# Point substitutions in a minibinder against Hcp1

The target was the Hcp1 protein.

Target sequence: MAVDIFLHLSNGIKGESQDTTYLDEIDVLAWNWGLTQSGTTHMGGGGGGGKVNVQDITLTKYVDLASNELIKRCASGEHINDGKLIVRKSGGNAPLEYFVMDVKDIMITSYQTGGGKDGLDRIQETLTLNFREFRITYTLQDIKTGGIKSQSEIAWDIAQNLDVT

Starting binder sequence: DLTLLEKVKKMFKLIAEDIEENFPDVEIIVVEDENSGFYFGLGEGVPFPPEFQKQYEEALKKREERLKQ

Nothing here was measured at the bench: every structure and every effect on binding came from a structure prediction model.

## 1. Gly45Arg

Gly45Arg was disfavored by the calculation. Gly45, in a binder loop, had only grazed target Thr60, and the much longer arginine merely brushed Ala30 and Thr60. Nearby, binder Pro47 lost its contact with target Thr126. The substitution may have cost the loop glycine's backbone freedom without providing a firm interaction in return.

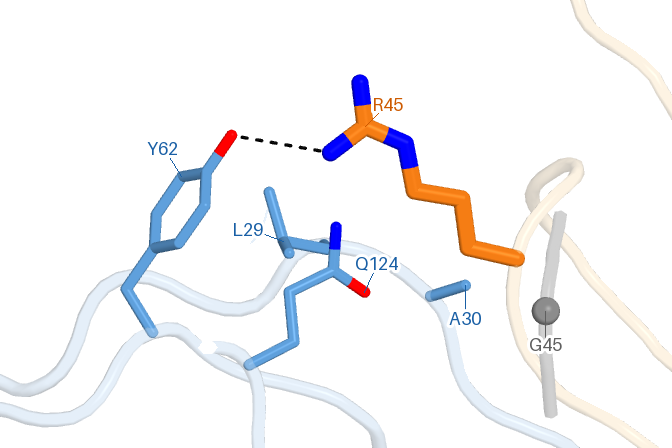
Gly45Arg beside target Leu29, Ala30, Tyr62 and Gln124, with the old residue in gray, the new one in orange and target residues in blue. Each close-up shows one of several predicted models, with close polar atoms joined by dashes; the text follows the consensus of the predictions, so the two can differ.

## 2. Leu4Lys

Leu4Lys was predicted to weaken binding. In the binder's first helix, Leu4 had rested against target Leu35, Phe134 and Trp156. Lysine kept Trp156, reached Asp163 and hydrogen-bonded to the backbone of Asn161, but it left Leu35 and Phe134. The new polar contacts apparently did not compensate for uncovering part of a hydrophobic patch.

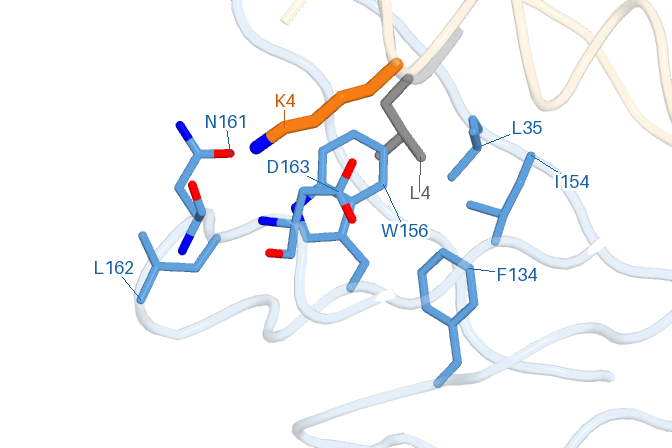
Leu4Lys with target Leu35, Phe134, Trp156, Asn161 and Asp163.

## 3. Leu42Val

Predicted affinity fell sharply with Leu42Val. Leu42, on the binder's second strand, made a backbone hydrogen bond with target Trp31 and set its side chain among Ile5, Trp31 and Val87. Valine preserved both interactions with Trp31 but no longer reached target Ile5 or Val87. Being one carbon shorter, it probably left this nonpolar pocket underfilled.

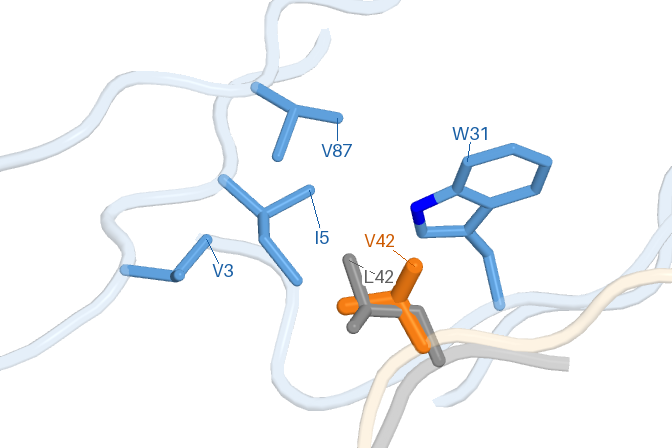
Leu42Val with target Val3, Ile5, Trp31 and Val87.

## 4. Pro47Ile

Pro47Ile was strongly disfavored by the calculation. The binder's loop proline had formed a backbone hydrogen bond to target Asn32 and touched Thr126; isoleucine retained only the hydrogen bond. The adjacent binder residue, Val46, also came away from target Ala30, Trp31 and Thr58. Proline's ring restricts the backbone, so it may have been holding Val46 in position.

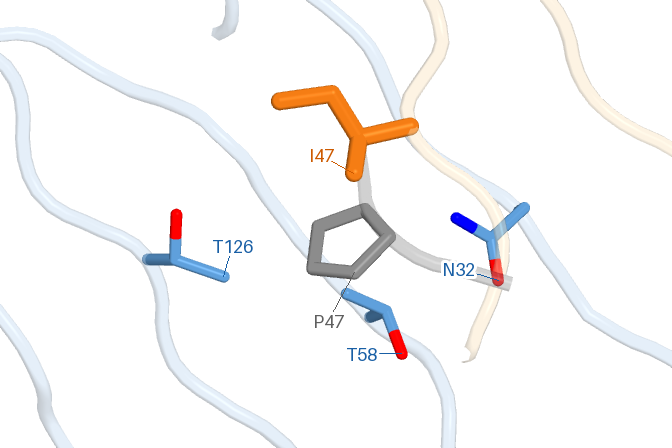
Pro47Ile with target Asn32, Thr58 and Thr126.

## 5. Asp18Ala

The Asp18Ala mutant was predicted to bind more weakly. Asp18, in the binder's first helix, had formed a salt bridge with target Lys89. Alanine, small and uncharged, made only glancing contact with target Tyr138 and Leu140. Loss of the charge pair was the likeliest cause.

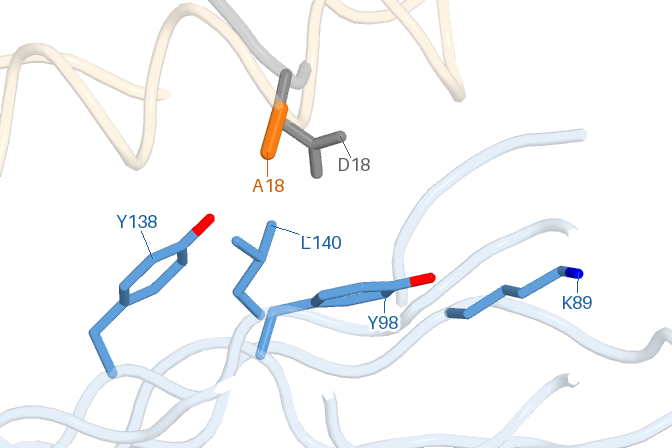
Asp18Ala with target Lys89, Tyr98, Tyr138 and Leu140.

## 6. Phe12Tyr

Phe12Tyr was predicted to diminish binding severely. From the first helix, binder Phe12 had nestled against target Trp33, Phe99 and Ile136. Tyrosine held no consistent contact with the target, and binder Leu42 also lost touch with target Ile5. The two side chains differ only by a hydroxyl, which suggested that this hydrophobic site had either no room or no hydrogen-bonding partner for it.

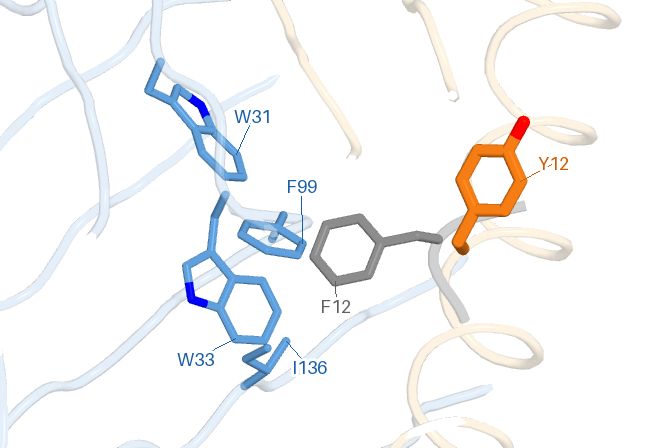
Phe12Tyr with target Trp31, Trp33, Phe99 and Ile136.

## 7. Leu4Arg

With Leu4Arg, predicted affinity fell. Like lysine, arginine gave up target Leu35 and Phe134 while lying against Trp156 and Asp163, and it hydrogen-bonded to Asn161, including its backbone. Binder Lys7 lost its salt bridge with target Asp163, perhaps crowded out by the new positive charge. Binder Val8 and Phe38 gained contacts with target Ile154 and Leu35, respectively, yet both mutants at position 4 pointed to a preference for a hydrophobic side chain.

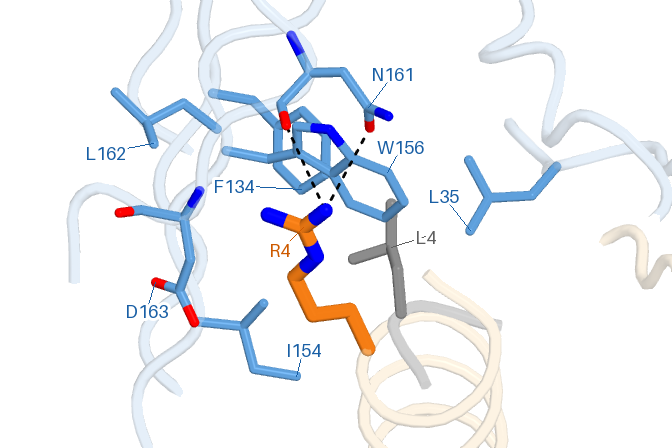
Leu4Arg with target Leu35, Phe134, Trp156, Asn161 and Asp163.

## 8. Leu42Asp

Leu42Asp was predicted to weaken binding. Aspartate, poorly suited to a nonpolar pocket, lost leucine's packing and its backbone hydrogen bond with target Trp31, and only skimmed Ala30 and Trp31. Contacts along the first helix shifted too: binder Met11 left target Tyr138, binder Ile15 left Phe99, and binder Asp18 traded Lys89 for Tyr138 and Leu140. Both substitutions at position 42 vacated target Ile5 and Val87, although the contacts did not explain why aspartate cost less than valine.

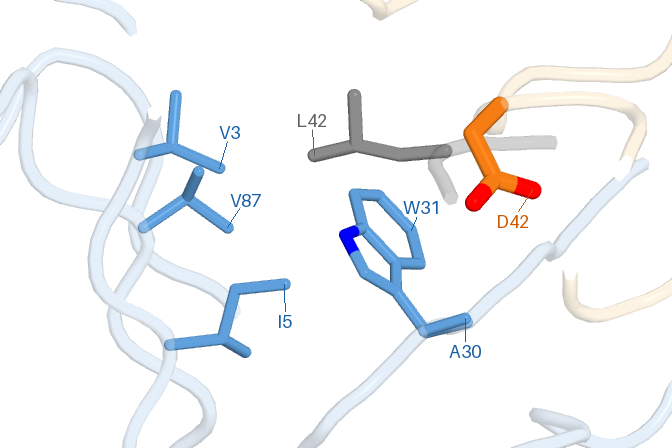
Leu42Asp with target Val3, Ile5, Ala30, Trp31 and Val87.

## 9. Asp18Ser

The calculation disfavored Asp18Ser. Serine hydrogen-bonded to target Glu97 in place of the salt bridge with Lys89, and binder Phe23 slipped off target Met1. Since alanine had also fared worse than aspartate, the negative charge seemed to matter here, and a neutral polar group was not enough.

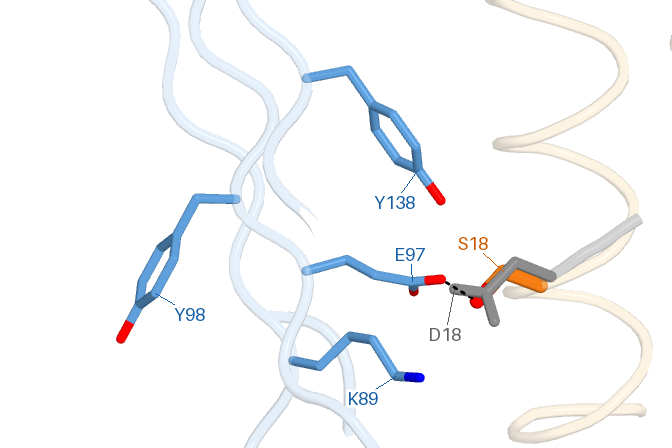
Asp18Ser with target Lys89, Glu97, Tyr98 and Tyr138.

## 10. Leu5Ile

Leu5Ile was predicted to strengthen binding, and this mutant became the baseline. Near the start of the first helix, binder Leu5 had packed only against target Leu35; isoleucine kept that contact and added Gln37 and Val52. Binder Val8 gained target Ile154, and binder Phe38 gained Leu35. In exchange, the binder's Lys7, Met11 and Pro47 lost target Ile154, Glu153 and Thr126, respectively. Isoleucine has the same size as leucine but branches nearer the backbone, a shape that seemed to fit this surface better.

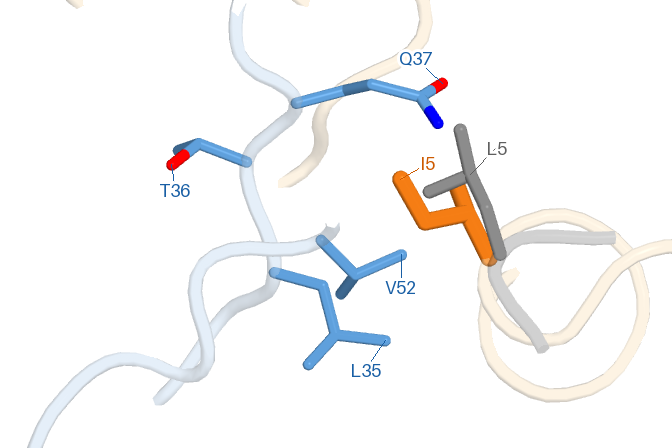
Leu5Ile with target Leu35, Thr36, Gln37 and Val52.

## 11. Phe23Leu

On the new baseline, Phe23Leu was predicted to diminish binding. Phe23, in the loop after the binder's first helix, had covered target Met1, Ala2, Val3 and Lys89, whereas leucine reached only Ala2 and Lys89. Scattered contacts appeared elsewhere, but binder Ile5 lost target Val52 and binder Phe38 lost Leu35. A broad aromatic ring was probably better at spanning the target's N-terminal residues.

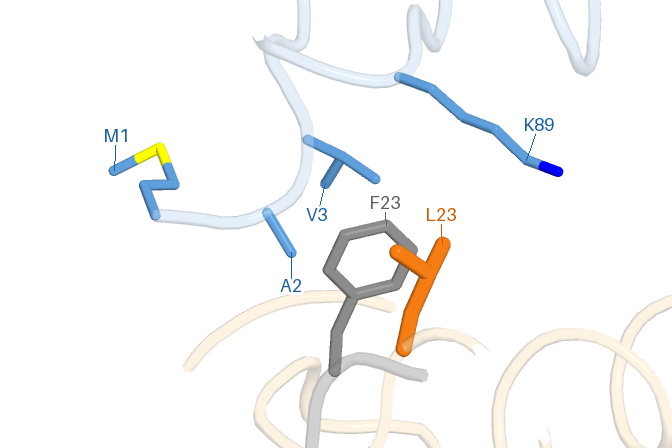
Phe23Leu with target Met1, Ala2, Val3 and Lys89.

## 12. Leu14Asn

Leu14Asn brought a large fall in predicted affinity. Both side chains at this first-helix position made only marginal contact with target Tyr138, so local contacts did not explain the result. Farther away, binder Ile5 lost target Gln37 and Val52, and binder Phe23 lost Val3. Asparagine is a much poorer helix former than leucine and may have unsettled the helix that carried much of the interface.

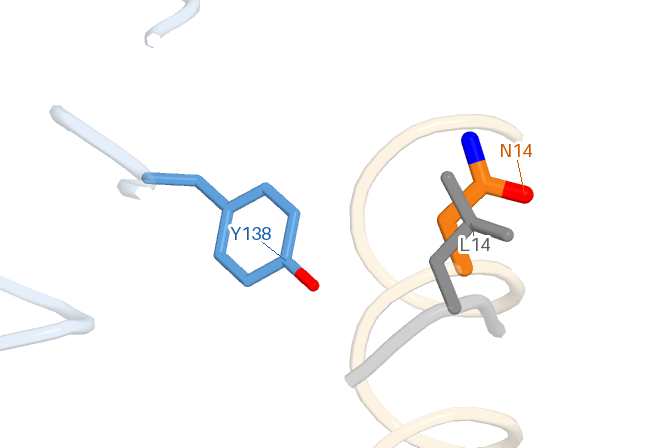
Leu14Asn with target Tyr138.

## 13. Phe40Tyr

The Phe40Tyr mutant was predicted to bind more weakly. On the binder's second strand, tyrosine behaved as phenylalanine had, lying against target Trp31 and sharing a backbone hydrogen bond with Trp33. Binder Leu4 even picked up target Val52. No lost contact accounted for the outcome, though placing a hydroxyl in nonpolar surroundings may have carried a cost.

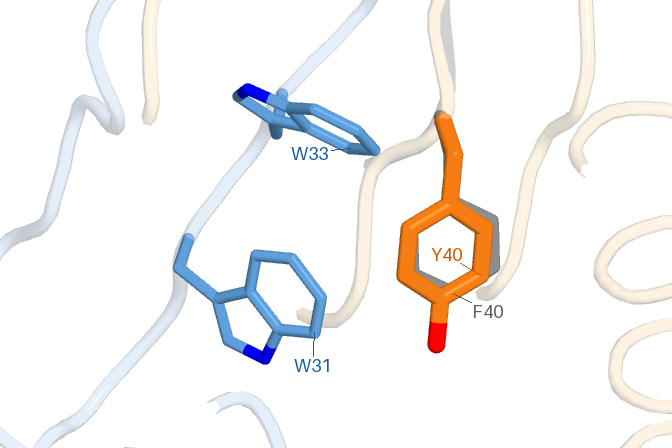
Phe40Tyr with target Trp31 and Trp33.

## 14. Asn35Gln

Asn35Gln left predicted affinity essentially unchanged, and it was not carried forward. In this binder loop, asparagine and glutamine alike only brushed target Gln37. Lengthening an amide side chain at the fringe of the interface changed no contacts, consistent with the neutral result.

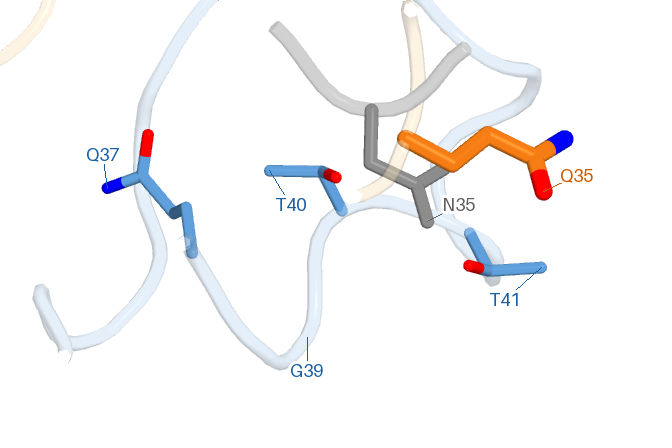
Asn35Gln with target Gln37, Gly39, Thr40 and Thr41.

## 15. Pro47Leu

Pro47Leu was predicted to weaken binding greatly. The backbone hydrogen bond to target Asn32 survived, but binder Val46 pulled away from target Ala30, Trp31 and Asn32. A new backbone hydrogen bond between binder Glu44 and target Leu29 did not rescue the mutant, nor did renewed contact between binder Lys7 and target Ile154. Isoleucine had also dislodged Val46, supporting the idea that proline shaped the loop.

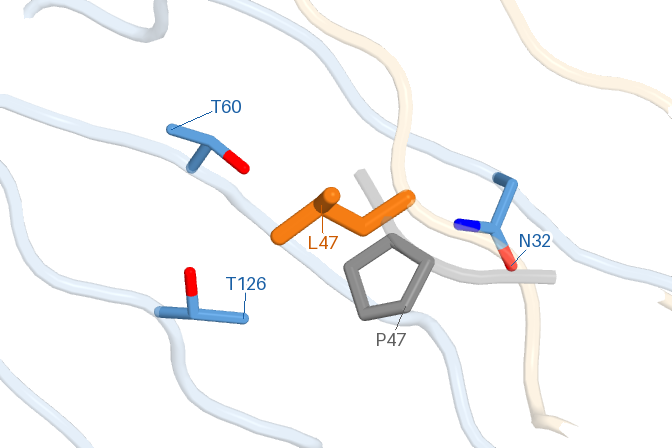
Pro47Leu with target Asn32, Thr60 and Thr126.

## 16. Tyr39Gln

Predicted affinity dropped with Tyr39Gln. Tyr39, on the binder's second strand, had lain across target Asn32, Trp33, Gly34 and Gln55, and glutamine touched that area only lightly. Binder Val46 also left target Ala30, Trp31 and Asn32, although binder Phe40 and Glu44 gained hydrogen bonds to target Asn32 and Leu29, respectively. Because glycine has no side chain, the surface at target Gly34 probably suited a flat ring better than a flexible amide.

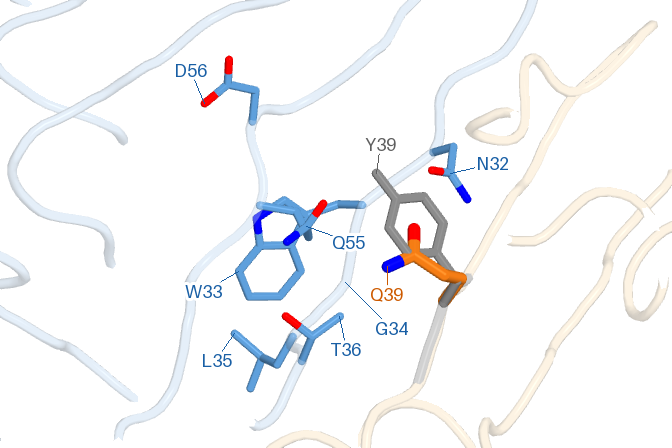
Tyr39Gln with target Asn32, Trp33, Gly34, Thr36 and Gln55.

## 17. Ser36Gly

Ser36Gly was predicted to boost binding and was carried forward. Ser36, on the binder's second strand, had made a backbone hydrogen bond with target Gln37 in the starting design but only grazed it in the baseline. Glycine had no lasting target contact. Binder Ile5 gained target Thr36, while binder Leu4 lost Leu35. These small shifts did not clearly explain the gain; glycine may have let the end of the strand adopt a less strained conformation.

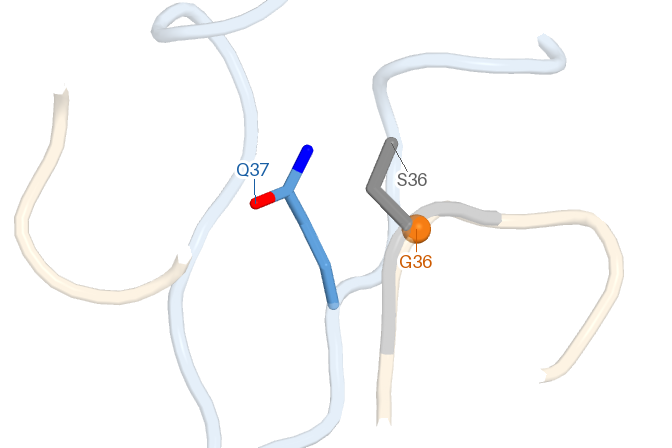
Ser36Gly with target Gln37.

## The final design

The best design was Leu5Ile + Ser36Gly. It was predicted to bind far more tightly than the starting design, and its interface was modelled with confidence.

Final binder sequence: DLTLIEKVKKMFKLIAEDIEENFPDVEIIVVEDENGGFYFGLGEGVPFPPEFQKQYEEALKKREERLKQ

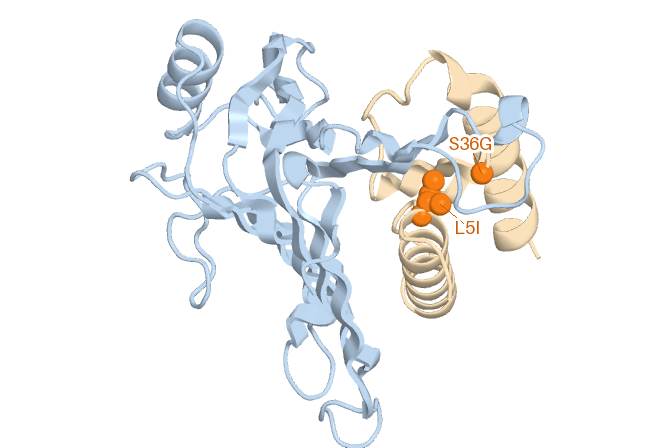
The whole final complex, with the target in pale blue, the binder in pale orange and the positions that differ from the start as orange spheres.

## What the predictions favored against Hcp1

The predictions favored a binder that paired a strand with the target's sheet and laid a helix on the adjoining hydrophobic surface. Binder Phe38, Phe40 and Leu42 made backbone hydrogen bonds with target Leu35, Trp33 and Trp31, respectively. On that strand, the preferred side chains were an aromatic ring at 39, phenylalanine at 40, and leucine at 42, long enough to reach target Ile5 and Val87.

On the binder's helix, the calculation favored a hydrophobic residue at 4 against target Phe134 and Trp156, isoleucine at 5 against Leu35, and phenylalanine at 12 against Trp33, Phe99 and Ile136. It also preferred aspartate at 18, opposite target Lys89. Binder Val8, Met11, Ile15 and Ile19 extended the nonpolar face, and Lys7 paired with target Asp163, but these positions were not varied. Beyond the helix, binder Phe23 was preferred over the target's N-terminus.

Backbone shape also seemed to count: proline at binder position 47, glycine at 36 and 45, and leucine at 14 were favored despite little side-chain contact with the target. The predictions argued against charges at 4 or 42, added hydroxyls at 12 or 40, smaller side chains at 23, 39 or 42, and removal of the charge at 18. New hydrogen bonds did not make up for lost hydrophobic packing in these mutants.